Designing a minibinder for a SKP1-like protein

The target is a SKP1-like protein from Mesangiospermae, possibly a single domain of it: MSLPTSSLSKKITLRSSDDEIFEVDEEVLLECQTIKHMIDDGCANSIIPLPNVTGRIMVKVIEYCKRHLEVAEDKDEIFPIDGHQALKDWDTEFVKEVKKDHTVLFGLIMAANYLDMKNLMDLLCKSVANFN

The starting binder has this sequence: NEEEDDELQRRFLERVSEEVDELDFSGVNEAQRKFLMGLMKYPVVQYFLPLGLDEKTAAKKVIAFMKKVIKKVVAAN

Co-folded model of the target and the binder:
Amino acid sequence: MSLPTSSLSKKITLRSSDDEIFEVDEEVLLECQTIKHMIDDGCANSIIPLPNVTGRIMVKVIEYCKRHLEVAEDKDEIFPIDGHQALKDWDTEFVKEVKKDHTVLFGLIMAANYLDMKNLMDLLCKSVANFN
Amino acid sequence: NEEEDDELQRRFLERVSEEVDELDFSGVNEAQRKFLMGLMKYPVVQYFLPLGLDEKTAAKKVIAFMKKVIKKVVAAN
Repeated sequence: MSLPTSSLSKKITLRSSDDEIFEVDEEVLLECQTIKHMIDDGCANSIIPLPNVTGRIMVKVIEYCKRHLEVAEDKDEIFPIDGHQALKDWDTEFVKEVKKDHTVLFGLIMAANYLDMKNLMDLLCKSVANFN
Repeated sequence: NEEEDDELQRRFLERVSEEVDELDFSGVNEAQRKFLMGLMKYPVVQYFLPLGLDEKTAAKKVIAFMKKVIKKVVAAN
């Protein structure tokens, strides 16, 4: 008999606009202010429908949030400038991949707005500002 | 029915496009403007019928969204 590790961390269940189900650790979603407010208000105990976010886009939102959580959990004050540079490099590659398909970029901007993800929105809009 | 919903969405898109086209795009280049006009159809399709909003409320949300994104793009230039 083993203690399921997932039972010790709170899971949030999301339903995409095309009915894909995502179970995500609560801590991953804290950069999504819309979801964080539901958590803080005690309104995240049932499935949260996301009518403006497809499953394809939700995968990318979760990827972004997981990567940014990894850096945030390194809270040691010696924690390094190279951790921030690695994140900036990751963000650069994330945007480079996303901007290859304008439909993906559209969906992510829309999701960042709905979920109130300030840092992701700023990153995506900087990508648009680089269009020529 | 779906045919009526498609026509409502198309008419809504046309009307809101005119409003978005009148927004202040000073500070964005032509490629950025073209991208932003393509972007606007996402909230048009998603805010109106799927959320059950009336046209006036949905249009206000689209306009607010587009103004926000234009401002952030200009700030990043």

All structures here are computed, and every verdict on binding is a prediction drawn from a modelled interface, with nothing measured.

1. Each design is compared with the parent, the best binder so far, initially the starting sequence. The first replacement is F65L, in the binder's third helix, where Phe65 lies against the target's Ile109, Met110 and Asn113. The mutant is predicted to be affinity-reducing and is set aside. Leucine keeps those neighbours and adds the target's Phe106, but the binder shifts: its Phe35 leaves Phe106 and Ile109, and its Asn29 loses a hydrogen bond to the backbone of the target's Phe131. Fresh contacts from the binder's Leu36 and Leu39 apparently do not compensate.

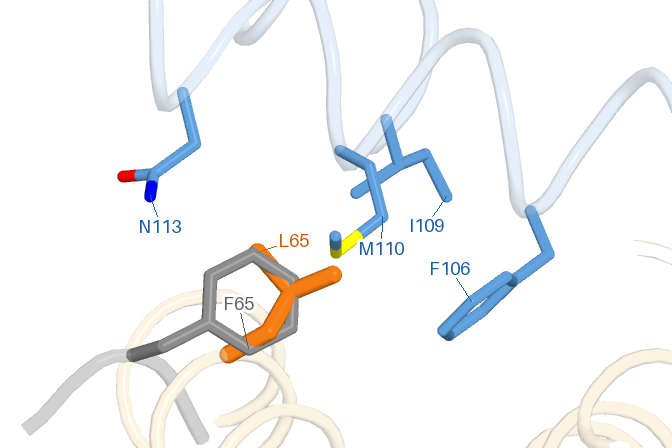
F65L, with the old side chain in gray, the new one in orange, and the target's Phe106, Ile109, Met110 and Asn113 in blue. Each close-up shows one of several predicted models, with close polar atoms joined by dashes; the text follows the consensus of the predictions, so the two can differ.

2. Y42W changes the binder's second helix, where Tyr42 rests on the target's Phe106, Gly107 and Met110. If it is applied, binding is expected to stay flat, so the parent stands. Tryptophan covers the same residues. Either aromatic ring seems to suit this patch, and the larger one finds no additional partner.

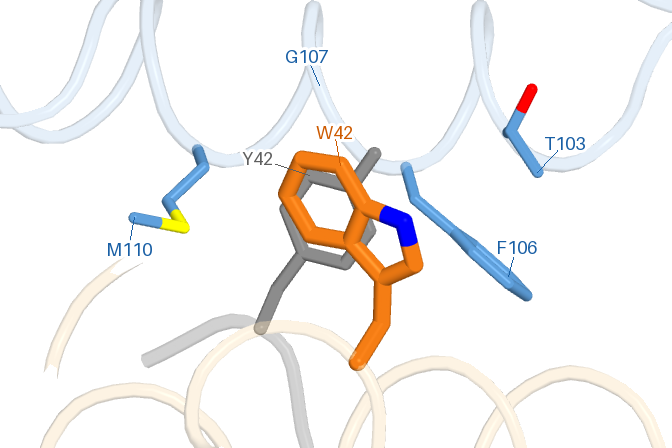
Y42W beside the target's Thr103, Phe106, Gly107 and Met110.

3. F65A removes the binder ring that meets the target's Ile109, Met110 and Asn113. With this replacement, modelled binding is severely compromised, and the parent is kept. Alanine no longer reaches Ile109, and the binder shifts, loosening Phe35 and breaking the Asn29 hydrogen bond as in design 1. A methyl group probably leaves too much of this largely nonpolar site unfilled.

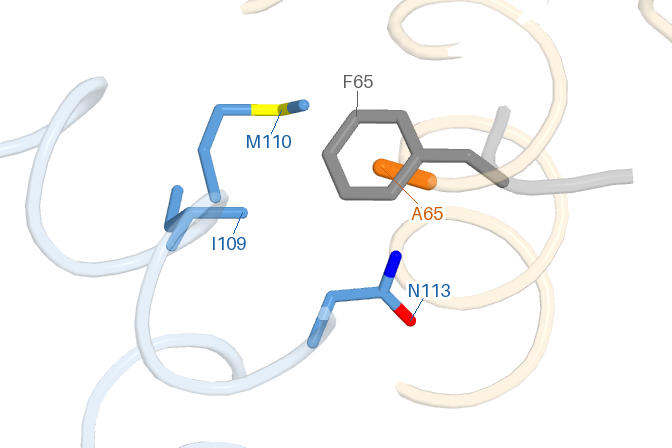
F65A with the target's Ile109, Met110 and Asn113.

4. F65Y adds a hydroxyl to that same ring, next to the target's Ile109, Met110 and Asn113. The prediction classes this mutant as affinity-reducing, and it is dropped. Tyrosine has the same neighbours, so the contacts do not explain the loss. One possibility is that the hydroxyl gives up water without finding a hydrogen-bond partner.

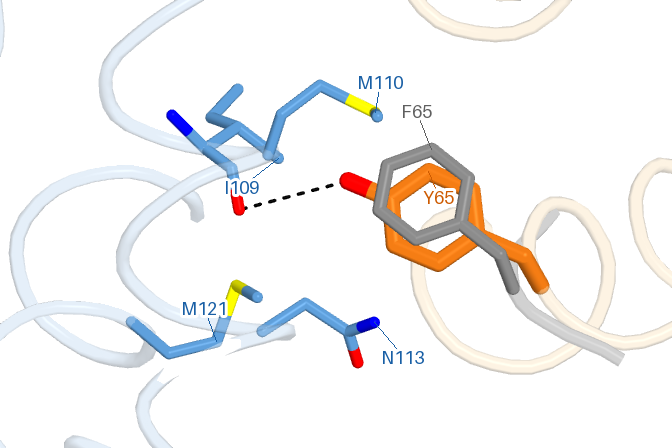
F65Y among the target's Ile109, Met110, Asn113 and Met121.

5. V73W lies further along the binder's third helix, where Val73 nestles against the target's Cys125, Val128 and Ala129. If it is applied, predicted binding goes down sharply, and the parent remains. The variant cannot be placed reliably on the target, so its contacts are unknown. A plausible reading is that tryptophan is too large for the space where these helices meet.

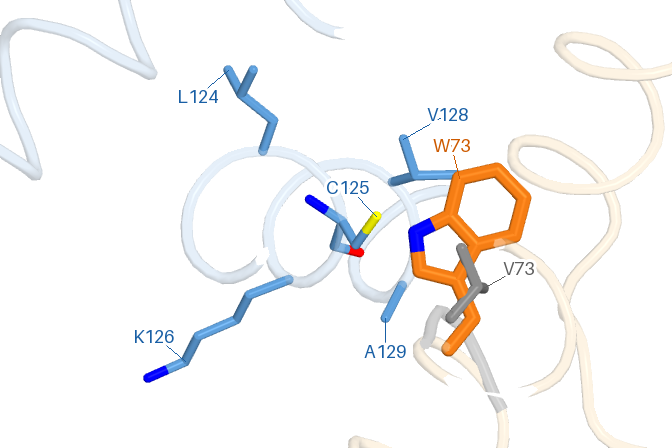
V73W laid onto the earlier design's pose, with the target's Leu124, Cys125, Lys126, Val128 and Ala129.

6. F65M puts a flexible, sulfur-containing chain where the binder's ring touches the target's Ile109, Met110 and Asn113. The model suggests that binding would be compromised, so the replacement is not kept. Methionine retains these partners and reaches Phe106, while the binder's Val69 gains the target's Cys125. However, the binder's Leu39, Tyr42 and Pro43 lose Ile109, Gly107 and Met110, respectively. The cost may lie in this looser fit of the second helix.

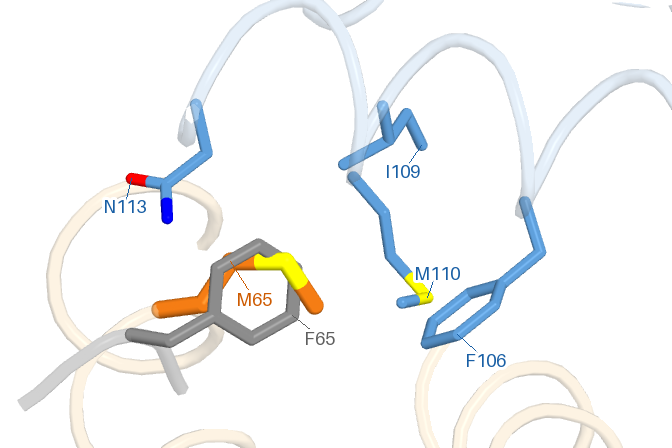
F65M near the target's Phe106, Ile109, Met110 and Asn113.

7. V69A shortens a residue of the binder's third helix that only grazes the target's Ile109 and Cys125. The mutant is classed as strongly affinity-reducing in the prediction and is discarded. Alanine just brushes Cys125. So small a change in contacts hardly explains so large a loss; valine may fill space between its neighbours or support the binder's own fold.

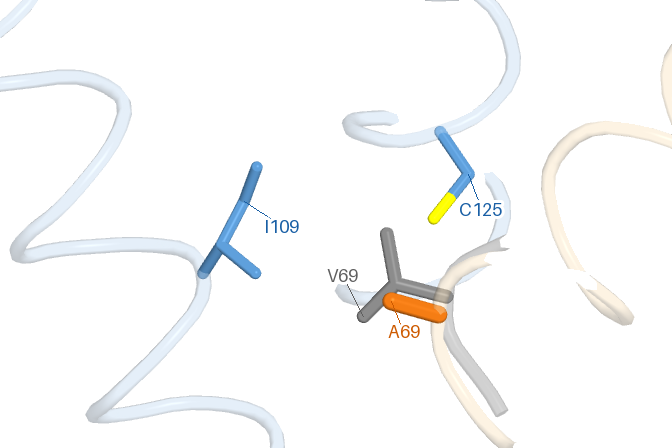
V69A with the target's Ile109 and Cys125.

8. A31W, Q32N and Y47F arrive together in the binder's second helix. Ala31 touches the target's Phe131 and Asn132, Gln32 lies on Ala129 and hydrogen-bonds to its backbone, and Tyr47 meets Asn52 and Met110. With all three applied, binding is expected to go down, and none is carried forward. Phe47 keeps tyrosine's partners, but Trp31 holds only Phe131, and the shorter Asn32 loses the hydrogen bond. The binder's Asn29 also loses its bond, and Phe35 and Leu39 part from the target's Ile109. Disruption near the start of the helix is a likely cause, though no single replacement can be blamed.

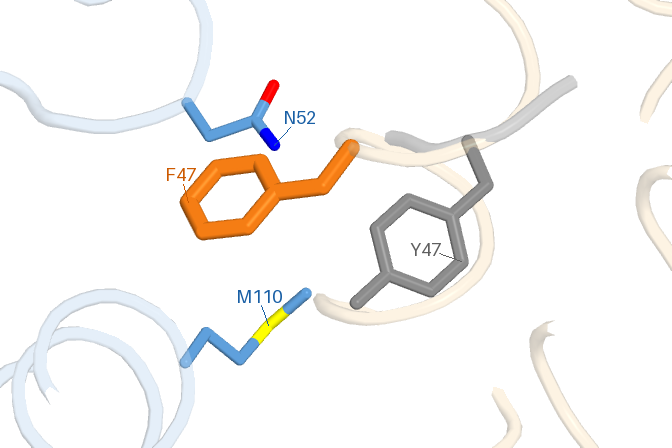
Y47F with the target's Asn52 and Met110, the old binder laid onto the new pose.

9. P43L replaces a proline within the binder's second helix that touches the target's Met110. Binding would probably be improved, according to the model, and this design becomes the parent. Leucine also lies on Met110, while the binder's Leu51 loses the target's Pro51, so no new partner accounts for the gain. Leucine may fit the methionine more snugly, or steady the helix by supplying the backbone NH that proline lacks.

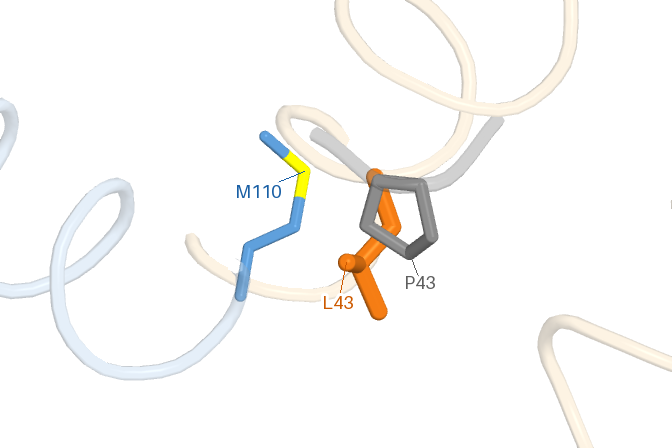
P43L beside the target's Met110.

10. A58V is made on the new parent, at a position in the binder's third helix with no lasting target contact. Its predicted class is affinity-neutral, and it is not retained. Valine stays away from the target too, which presumably leaves its extra nonpolar surface nothing to act on.

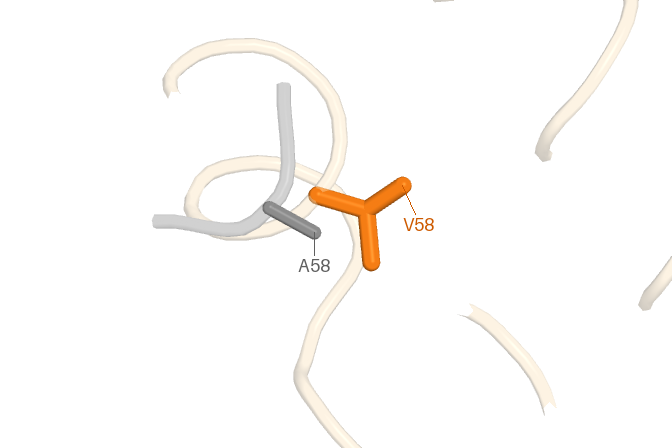
A58V, with no target residue close enough to be drawn.

11. F65L is now tried alongside Leu43, in a parent whose Phe65 touches the target's Ile109 and Asn113. This time computed binding stays flat, and the parent is unchanged. Leu65 keeps only Asn113, but the binder's Leu51 and Val69 pick up the target's Pro51 and Cys125, perhaps balancing the loss. The parents of designs 1 and 11 differ only at position 43, so the effect of leucine at 65 appears to depend on that residue.

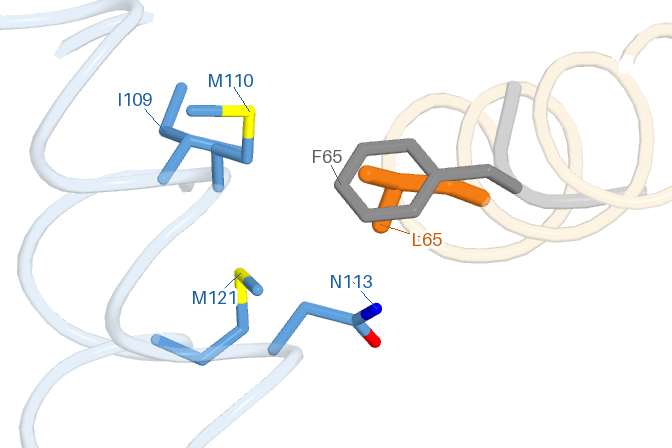
F65L with the target's Ile109, Met110, Asn113 and Met121.

12. G38W introduces a large side chain into the binder's second helix, where Gly38 makes only glancing contact with the target's Phe106. If it were made, binding is predicted to be badly compromised, so glycine stays. Tryptophan does settle on Phe106, but the binder's Tyr42 loses the target's Gly107. The added bulk may hinder the close approach of the helix: gaining a contact need not improve an interface.

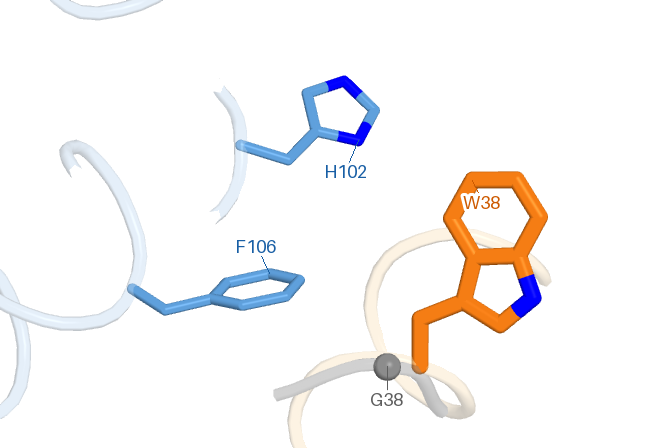
G38W near the target's His102 and Phe106.

13. A31S, F35D and Y47T all alter the binder's second helix. Ala31 meets the target's Phe131 and Asn132; Phe35 sits among His102, Leu105, Phe106, Ile109, Val128 and Phe131; and Tyr47 touches Asn52, Met110 and Tyr114. The mutant is predicted to be strongly affinity-reducing and is abandoned. No trustworthy bound arrangement emerges. Placing a charged aspartate in the hydrophobic pocket of Phe35 is the likeliest cause, but the other replacements may contribute.

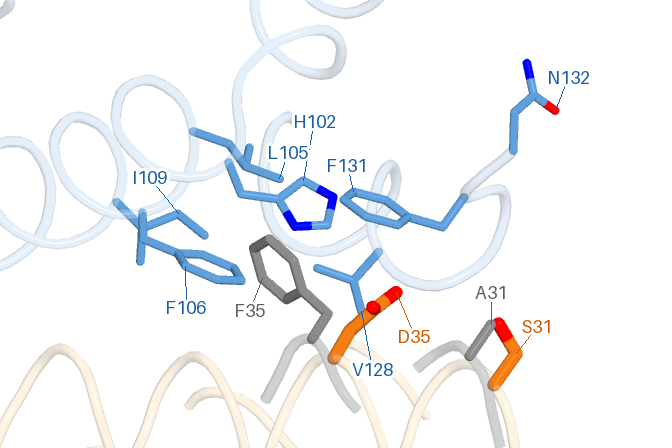
F35D and A31S with the target's His102, Leu105, Phe106, Ile109, Val128, Phe131 and Asn132.

14. L51M, A64K and V73I are combined. The binder's Leu51, in the second helix, skims the target's Asn52; in the third, Ala64 has no regular partner and Val73 meets Cys125, Val128 and Ala129. If these are applied, binding is expected to hold level, and the parent is retained. Met51 still skims Asn52, Lys64 stays clear of the target, and Ile73 keeps Val128 and Ala129 but loses Cys125. A slightly larger aliphatic residue seems tolerable at 73, at least in this company.

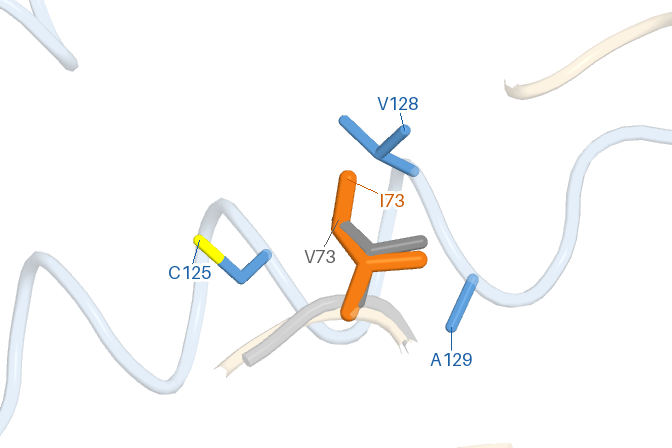
V73I against the target's Cys125, Val128 and Ala129.

15. R10E, P50V and F65L fall in the binder's first, second and third helices. Arg10 and Pro50 have no persistent target contact, while Phe65 touches the target's Ile109 and Asn113. With these replacements, modelled binding is improved, and all three pass into the new parent. Glu10 and Val50 remain off the interface, and Leu65 keeps both partners. The binder's Leu51 and Val69 gain the target's Pro51 and Cys125, while its Tyr47 and Ala76 lose Asn52 and Lys126. Since F65L alone is neutral on this parent, the gain seems to need one or both of the others, perhaps through altered charge or a more regular helix.

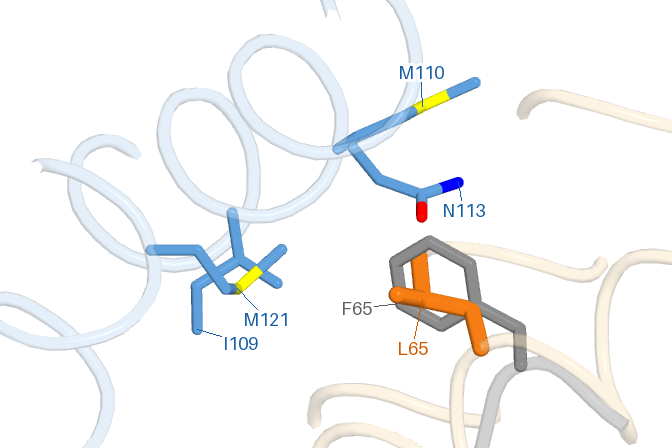
F65L shown with the target's Ile109, Met110, Asn113 and Met121.

16. L51K puts a charge at the far end of the binder's second helix, where Leu51 touches the target's Pro51. The predicted classification is affinity-neutral, and leucine is kept. Lysine makes no stable target contact; elsewhere, the binder's Tyr42 gains the target's Thr103 and its Val73 loses Cys125. The contact with Pro51 comes and goes between designs and probably contributes little.

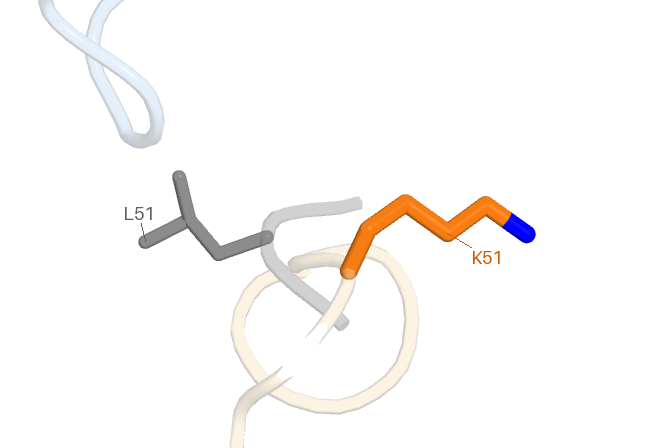
L51K with the old binder laid onto the new pose and no target residue close enough to be drawn.

17. G38Y, L39Y and V73D change both contacting helices of the binder. Gly38 lightly touches the target's Phe106, Leu39 lies on Phe106 and Ile109, and Val73 meets Cys125, Val128 and Ala129. If they are applied, predicted binding falls steeply, and the parent stands. The model finds no dependable placement for this variant. Crowding near Phe106 and a charge against a nonpolar patch are both plausible causes, and they cannot be separated here.

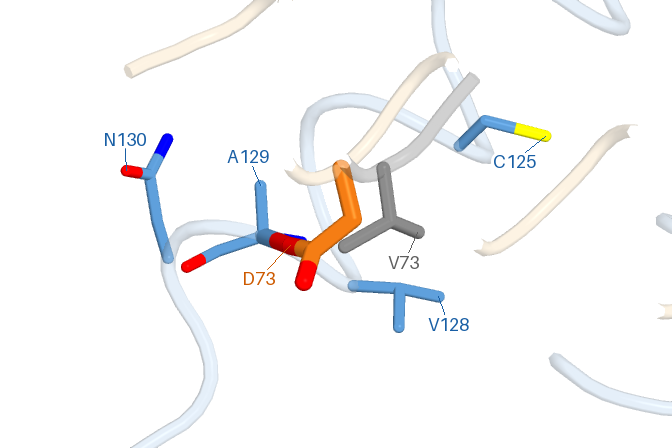
V73D with the target's Cys125, Val128, Ala129 and Asn130.

The best binder overall is design 15, which carries R10E, P43L, P50V and F65L. It is predicted to bind far better than the starting sequence, and its interface is modelled with confidence: NEEEDDELQERFLERVSEEVDELDFSGVNEAQRKFLMGLMKYLVVQYFLVLGLDEKTAAKKVIALMKKVIKKVVAAN

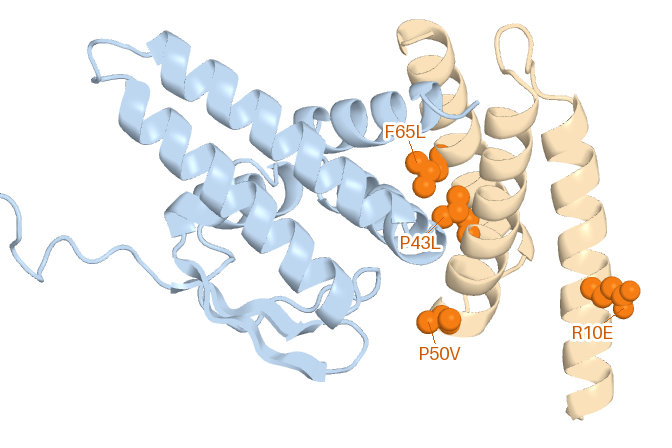
The whole final complex, with the target in pale blue, the binder in pale orange, and side chains that differ from the start as orange spheres.

For this target, the predictions favor a hydrophobic face built from the binder's second and third helices. In the second, they favor keeping Phe35 in the pocket that includes the target's Leu105, Phe106, Ile109, Val128 and Phe131, with Leu39 beside it, tyrosine or tryptophan at 42, and leucine over proline at 43, against the target's Met110. In the third, they favor valine at 69 and a compact aliphatic residue at 73, near the target's Cys125. Position 65 suits phenylalanine, or leucine once Leu43 is present; alanine, tyrosine and methionine all do worse in the starting background.

Polar contacts border this face in the best model. The binder's Asn29 and Gln32 hydrogen-bond to the backbone of the target's Phe131 and Ala129, its Lys68 bonds to Asn113, and its Lys72 forms a salt bridge with Asp122, despite the like charge of the target's Lys118 nearby. None is tested alone, so preserving them is the cautious choice. Binder positions 51 and 58 appear more forgiving. The predictions argue against tryptophan at 38 or 73, against alanine at 65 or 69, and, on the weaker evidence of combined replacements, against aspartate at 35 or 73.